# An antibody interface on a bacterial monooxygenase

The surface covered by this antibody Fv spanned strands, helices and loops of a bacterial antibiotic biosynthesis monooxygenase. It mixed hydrophobic side chains with polar and charged ones.

Target sequence: MYGLIGKMRATRGQRDAMMDVLLASTGAMPGCLSYIIATDPADADAIWVTEVWTDQASHKASLQLPEVQAAIAKARPIIAGFEFQVETHPVGGFGLPAPEKGS

Starting design: VH: EVQLVESGGGLVQPGRSLRLSCTASGFTITNAWMSWVRQAPGKGLEWVAEIINNPLIYHTEYAESVKGRFTISRDDSKSIVYLQMNSLRTEDTALYYCTRAPLPDPNKDSDDEEYKQVWGKGTTVTVSS VL: DIQMTQSPSSVSASVGDRVTITCRASQSIDIFLNWYQQKPGKAPKLLIYAADDLESGVPSRFSGSGSGTDFTLTISSLQPEDFASYFCQQYNDPPFTFGGGTKVEME

Computed backbone of the complex, before any changes:
Amino acid sequence: MYGLIGKMRATRGQRDAMMDVLLASTGAMPGCLSYIIATDPADADAIWVTEVWTDQASHKASLQLPEVQAAIAKARPIIAGFEFQVETHPVGGFGLPAPEKGS
Amino acid sequence: EVQLVESGGGLVQPGRSLRLSCTASGFTITNAWMSWVRQAPGKGLEWVAEIINNPLIYHTEYAESVKGRFTISRDDSKSIVYLQMNSLRTEDTALYYCTRAPLPDPNKDSDDEEYKQVWGKGTTVTVSS
Amino acid sequence: DIQMTQSPSSVSASVGDRVTITCRASQSIDIFLNWYQQKPGKAPKLLIYAADDLESGVPSRFSGSGSGTDFTLTISSLQPEDFASYFCQQYNDPPFTFGGGTKVEME
């Protein structure tokens, strides 16, 4: 599994608008196992995006989807920055598919 | 020091191809919105293309006049942005600037370099028979 | 595409004059407008972003105003270094089109 955790910053007062645009693009994305958009309780302009994918290729393919591209274009003027980006290798957890049996 | 340096311009015949390069120094292009803007001799500015390839967001956009003929791309490991120009026309004759687009600054008093726009000096493309 | 109509195309002015340049968008662009200055043989320089926010290092004699479709750049007291061309650019929707430019010339 391929994971991403990132922090995005909206222009002042536009965090809710940015979340609405991003949430509208969370429809069926092949290979997406989890896609969570959250506010930062300490920073009124920031949101966190936590993603889990079957593999990195599925994540890269999702960025080419017309719906995703349209959402990015609409959000472009209210994105102020990208502060943190961490790649993870998820091994499982509640709400995710069970890992391959190898015990 | 933050810099952008364009290269690859020249004189070409209509229908031919050129590839422009833009080398960045003093910052990491991974999170930057990188763009090409052109200016025909004695004319105004024309936005050409934009790219971001951040792990959270991939996005390319093109002016209608170049869509299907031009391709913007980048190599983050070399800090280079490319503009592949195919099927060149005389109306593509211009000085081509590479630029790092400004980001909206959520704090108006910020002097952070990452929000500031950067321009190169440009590279000249002449398309003529 | 969003058309940006900039006026005037040129203005003759003297040092100390107040200069006003306007841009009109063919549809609402909210506040997502940049203003640029360009001197001959030089790359453009960003003056104002988000319609009215001065870029760092830009003199306070420059100001921007407007939202929606109508925008204004004002130079409150023209200085010798302000003779240049000025461009607006919308960044609300791609393609991120520029206005046609305004050349500010010495009278």

Structures and outcomes alike were computed rather than measured, with the effect of each replacement inferred from the predicted interface. Binder residues carry H: for the heavy chain or L: for the light chain, and target residues have no prefix. Numbering is sequential along each chain and follows no antibody scheme. Each mutant was built on and compared with the baseline, the best design up to that point.

## CDR-H2 against the helices and F82

The H:Y58T mutant looked like an improvement in the prediction. The tyrosine had rested against helix residues L63 and Q64. Threonine gave up Q64 but kept L63 and the backbone hydrogen bond to Q69. Elsewhere, H:N31 gained a hydrogen bond to the F82 backbone and H:H59 settled against Q69, although H:N54 drew back from F82. The smaller side chain may have let the loops seat better. This mutant became the baseline.

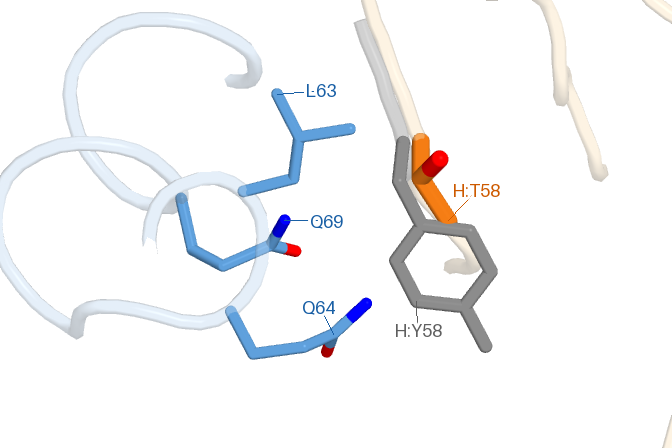
H:Y58T, with the old side chain in gray, the new one in orange, and target residues L63, Q64 and Q69 in blue. Dashes in these pictures mark polar contacts in a single prediction; the text follows the consensus of the predictions, so the two can differ.

When H:N54W and H:T58L were introduced together, predicted binding declined sharply. H:N54 had only grazed F82 and Q85, whereas tryptophan reached L22, I72, A75, I79 and F82. Leucine lost the threonine's contacts with L63 and Q69, and the binder shifted, taking H:N31 and H:I52 off F82. New hydrophobic contact apparently came at the expense of the existing fit, though neither replacement could be blamed alone.

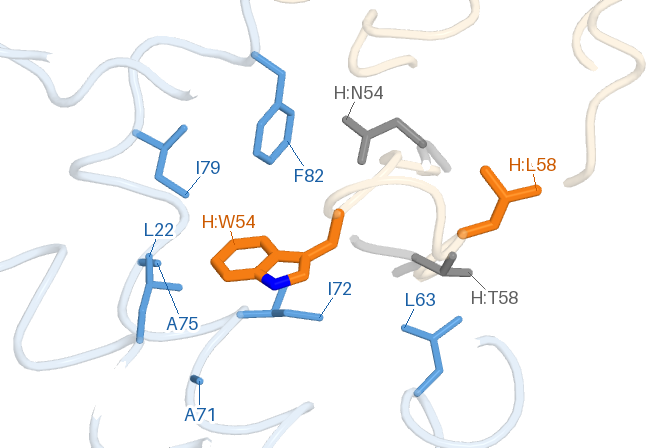
H:N54W and H:T58L near L22, L63, I72, I79 and F82, with the old binder superimposed on the new pose.

Under H:I57Y, computed affinity went down steeply. Isoleucine had lain against I72 and F82, while tyrosine met target H59 and L63 instead. The pose moved, and H:P55 and H:L56 lost their contacts with L4 and G6, respectively. A long ring ending in a polar hydroxyl may have fitted poorly in the hydrophobic site.

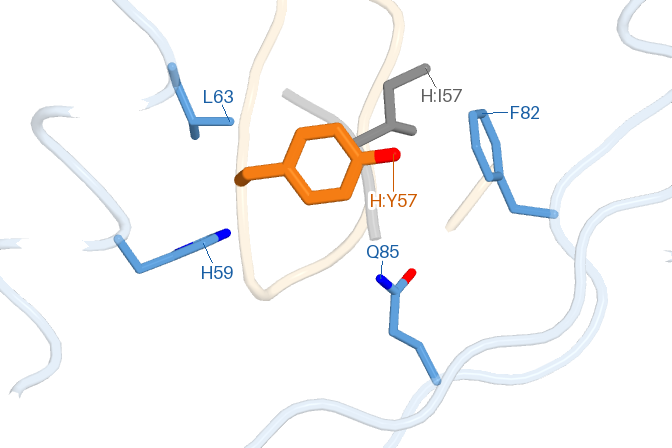
H:I57Y near target H59, L63, F82 and Q85, with the old binder superimposed on the new pose.

After H:I52N, the binder was predicted to hold the target far more loosely than the baseline did. Isoleucine had pressed against the strand residue F82, and the mutant could not be placed reliably on the target. Asparagine is similar in size but polar, so it was probably a poor partner for the phenyl ring.

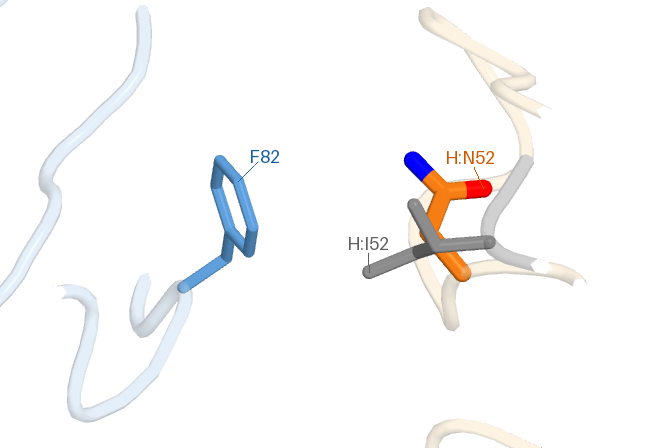
H:I52N beside target F82.

The H:I52P mutant was also a much worse predicted binder than the baseline. It gave no dependable binding arrangement from which to read new contacts. Proline is nonpolar, but it is short and constrains the backbone, suggesting that the F82 contact needed the reach and backbone shape of isoleucine as well as its hydrophobicity.

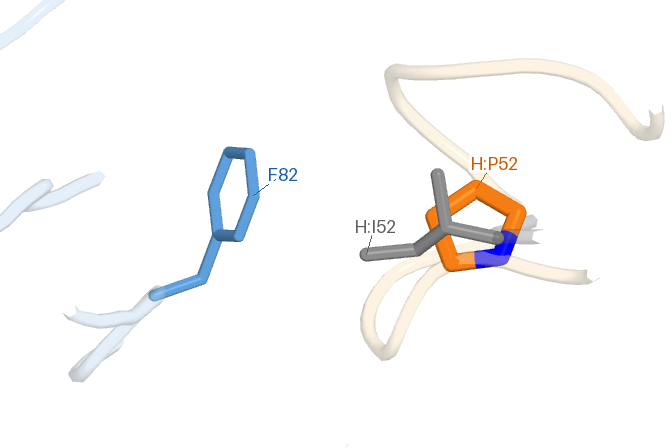
H:I52P beside target F82.

## Around R76 and P77

The mutant combining H:E50Y with L:N92I looked like a large step backward in the model. H:E50 had formed a salt bridge with R76, while L:N92 had only brushed P77. The new complex was too uncertain to interpret. Losing the negative charge opposite R76 was the likelier cause, although the pair did not isolate it.

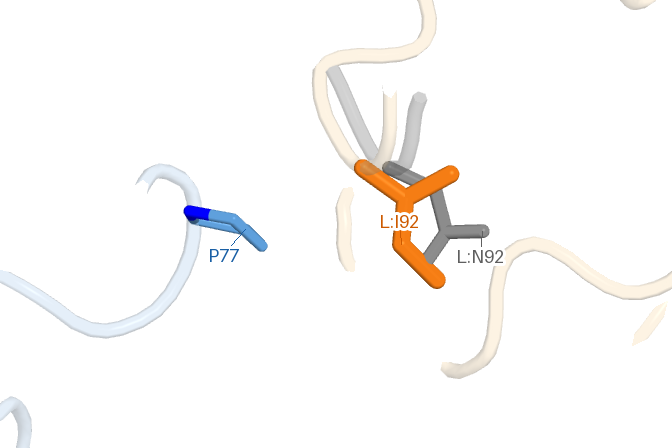
L:N92I near P77, with the mutant superimposed on the earlier pose.

When H:W33Q was introduced into CDR-H1, modelled binding declined. Tryptophan had leaned on R76, whereas glutamine hydrogen-bonded to R76 and the I79 backbone. CDR-H3 also lost contacts with T11 and A80. The new hydrogen bonds seemingly did not make up for a broad aromatic face, which suits an arginine side chain.

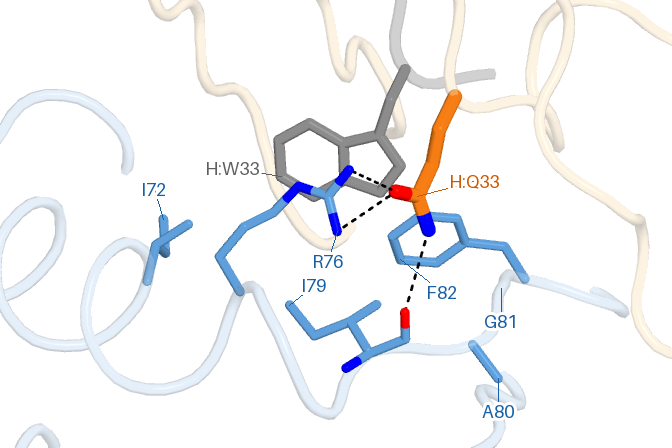
H:W33Q among I72, R76, I79, A80, G81 and F82.

## CDR-H3 and CDR-H2 on the strands

Under H:L103Q, predicted affinity held steady. This CDR-H3 leucine had touched A80, and glutamine found no lasting partner. Its neighbour H:P104 traded T11 for R9 and G81, while H:K108 came near the similarly charged R9. The leucine's contact appeared dispensable, and the baseline was retained.

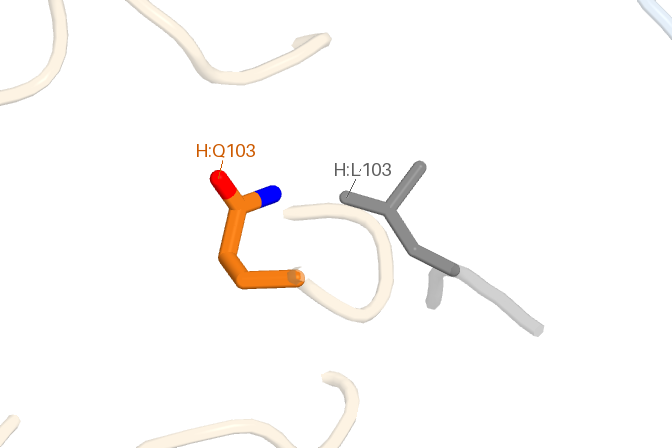
H:L103Q, with the old binder superimposed on the new pose and no target residue close enough to draw.

After H:L56K and H:L103I, the binder was expected to grip the target far more weakly. H:L56 had nestled against L4, G6 and Q85, and H:L103 against A80, but the mutant had no trustworthy pose. Since H:L103 had tolerated glutamine, suspicion fell mainly on the lysine, whose charge would be costly to bury against the strands.

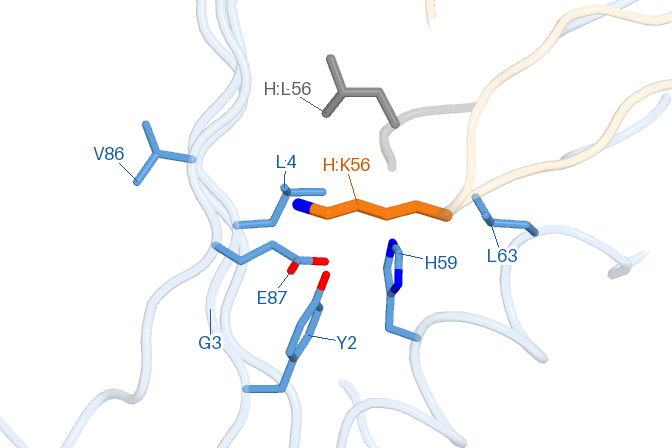
H:L56K near target Y2, L4, H59, L63 and E87, with the mutant superimposed on the earlier pose.

The mutant carrying H:P104Y and H:Y115I was a better predicted binder than the baseline. Proline had sat against T11 and A80. The new tyrosine lay against R9 and E83 and hydrogen-bonded to R9, a natural role for a ring with a polar tip. H:I115 lost the faint contacts of H:Y115 with A80 and E83, and H:L103 left A80. H:Y104 plausibly supplied the gain, but it was not tested alone. Both replacements were carried forward.

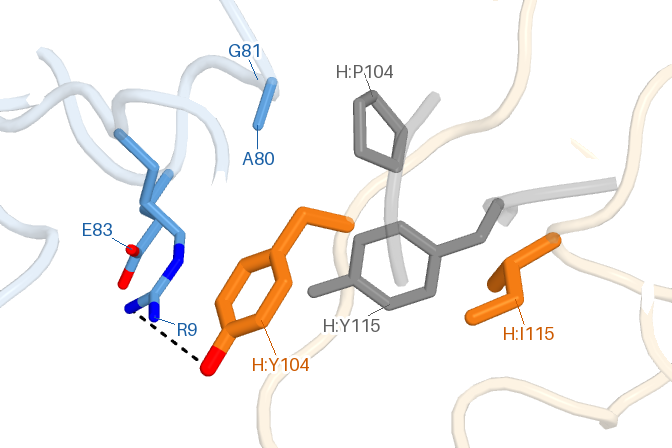
H:P104Y and H:Y115I near R9, A80, G81 and E83, with the old binder superimposed on the new pose.

## From I72 to Q85

Honestly, the mutant with L:N92G and L:F96L looked like a wash in the prediction. In CDR-L3, asparagine had skimmed A73 and P77, and glycine still skimmed P77. Leucine lost the phenylalanine's contact with R76, which suggested that this ring mattered less than the heavy-chain partners of R76. Neither replacement was kept.

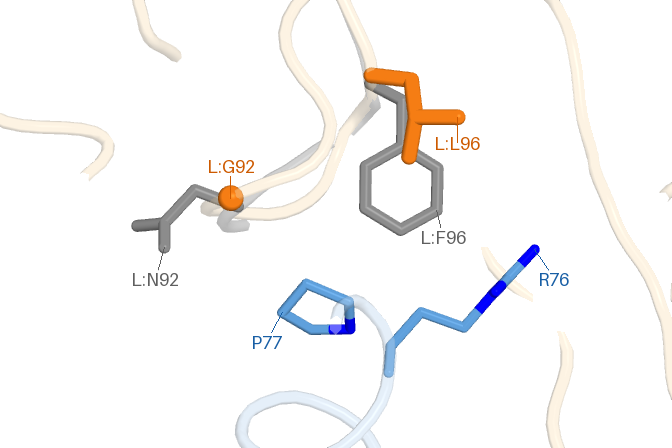
L:N92G and L:F96L beside R76 and P77.

When H:W33F and H:I57F were introduced, computed binding stayed about level. H:F33 kept R76 and added I79 and F82, while H:F57 kept I72 and F82 and added M8, L22 and I79. In this pairing at least, a smaller aromatic could stand in for H:W33, and a ring without a hydroxyl could replace H:I57. The wider contacts brought no evident gain, so the baseline stood.

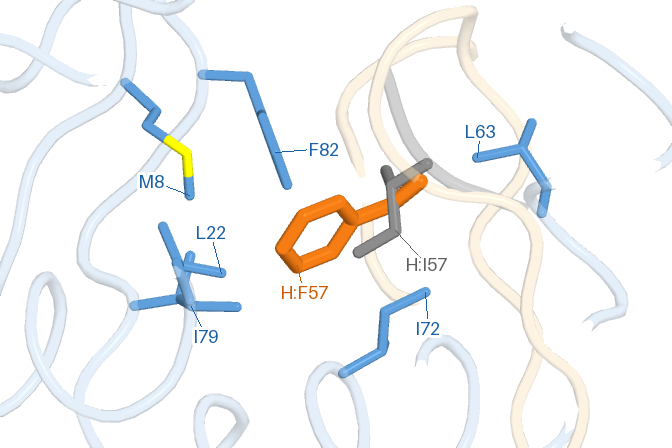
H:I57F among M8, L22, L63, I72, I79 and F82.

Under H:N31T, modelled affinity went down. This CDR-H1 asparagine had touched F82 and hydrogen-bonded to its backbone and to Q85. Threonine made only a backbone-to-backbone bond with F82, and H:Y104 lost its R9 hydrogen bond and E83 contact. The longer amide probably bridged polar groups that threonine could not span.

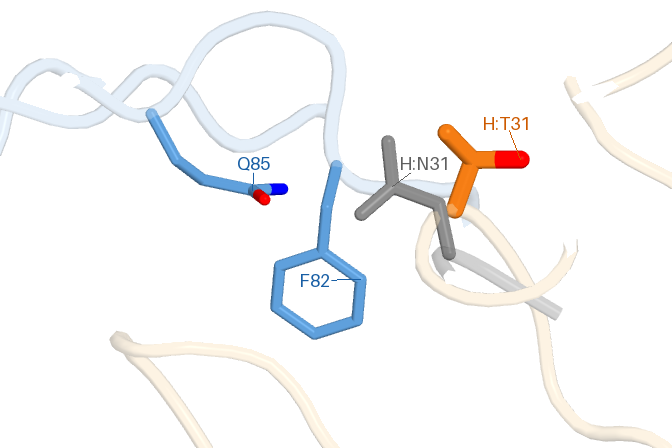
H:N31T beside F82 and Q85.

After H:L56V and L:N92I, the binder was predicted to hold on more loosely than the baseline. Valine touched F82 and Q85 but no longer reached L4 and G6, while L:I92 stayed as marginal to A73 and P77 as asparagine had been. The contacts pointed to the shorter valine, although a contribution from L:N92I could not be excluded.

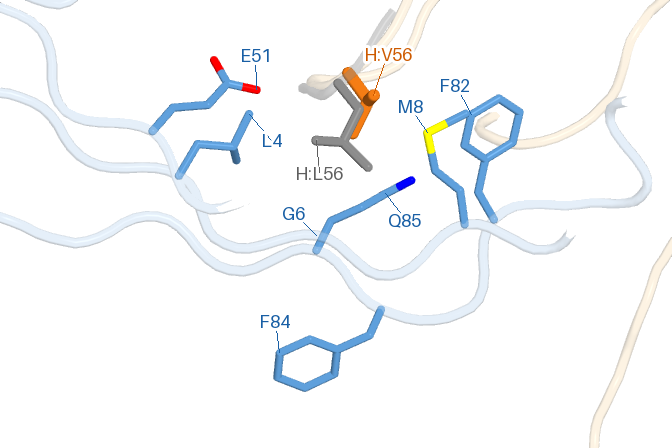
H:L56V with nearby target residues including L4, G6, F82 and Q85.

## The helical face from L63 to R76

The H:T58A mutant was about as good a predicted binder as the baseline. Alanine preserved both the L63 contact and the backbone hydrogen bond to Q69, and H:L56 picked up M8. The threonine hydroxyl therefore seemed unnecessary, with a small side chain sufficient here. The baseline kept threonine.

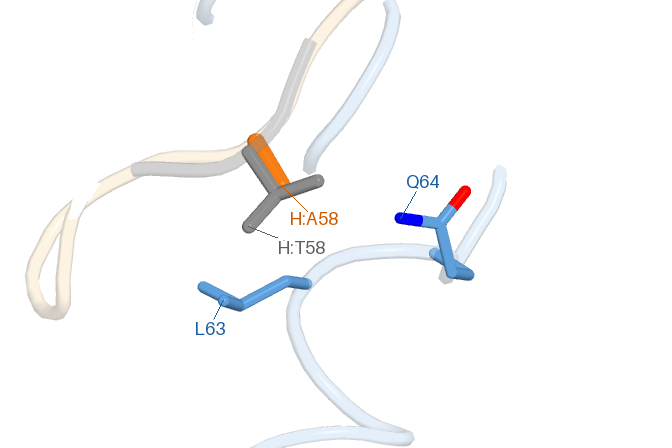
H:T58A beside L63 and Q64.

The L:P94Y mutant looked like an improvement in the model. Proline in CDR-L3 had touched only A73, whereas tyrosine covered both A73 and R76, about a helical turn apart. H:L56 also gained contact with V49. The larger ring probably helped by spreading along the helix to meet the arginine, and the replacement was kept.

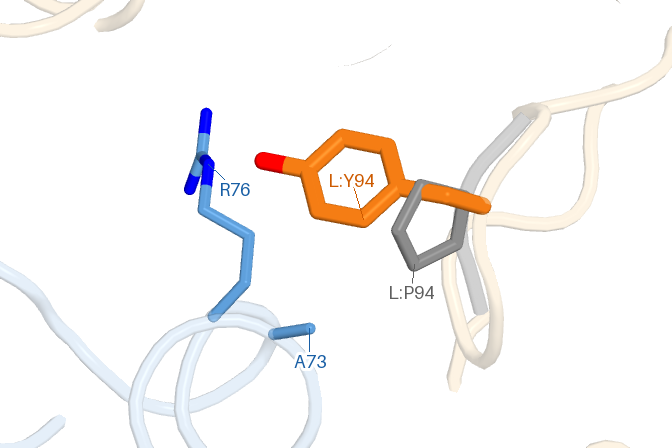
L:P94Y beside A73 and R76.

## The whole interface

The best design combined H:Y58T, H:P104Y, H:Y115I and L:P94Y. It ranked far above the start in predicted binding, and its interface was modelled with confidence.

Final design: VH: EVQLVESGGGLVQPGRSLRLSCTASGFTITNAWMSWVRQAPGKGLEWVAEIINNPLITHTEYAESVKGRFTISRDDSKSIVYLQMNSLRTEDTALYYCTRAPLYDPNKDSDDEEIKQVWGKGTTVTVSS VL: DIQMTQSPSSVSASVGDRVTITCRASQSIDIFLNWYQQKPGKAPKLLIYAADDLESGVPSRFSGSGSGTDFTLTISSLQPEDFASYFCQQYNDYPFTFGGGTKVEME

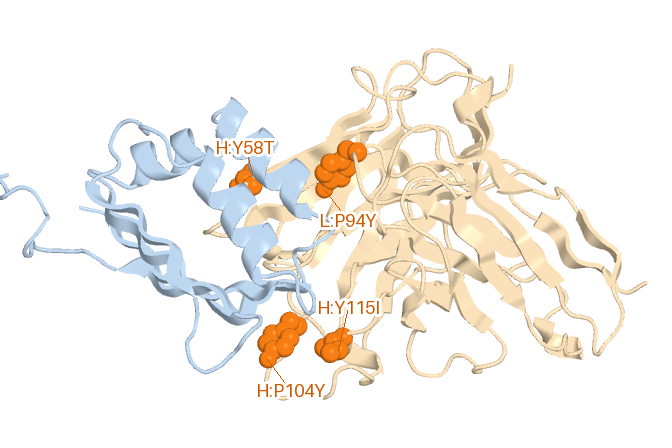
The final complex, with the target in pale blue, the binder in pale orange, and side chains that differ from the start as orange spheres.

The predictions favored a hydrophobic CDR-H2 core: isoleucine at H:52 against F82, leucine at H:56 reaching L4 and G6, and isoleucine at H:57 against I72 and F82, with phenylalanine tolerated there alongside H:W33F. Around R76, they favored glutamate at H:50 and aromatic rings at H:33 and L:94. On the strands, they preferred asparagine at H:31 for Q85 and tyrosine at H:104 for R9 and E83, the latter tested only with H:Y115I. A small residue suited H:58, while H:103, L:92 and L:96 tolerated some change.

Designs fared worse in the predictions when they put polar groups or charge into the core, placed proline at H:52, or gave up the ring at H:33 or the amide at H:31. Paired replacements also argued against bulk at H:54, a shorter side chain at H:56 and loss of the R76 salt bridge.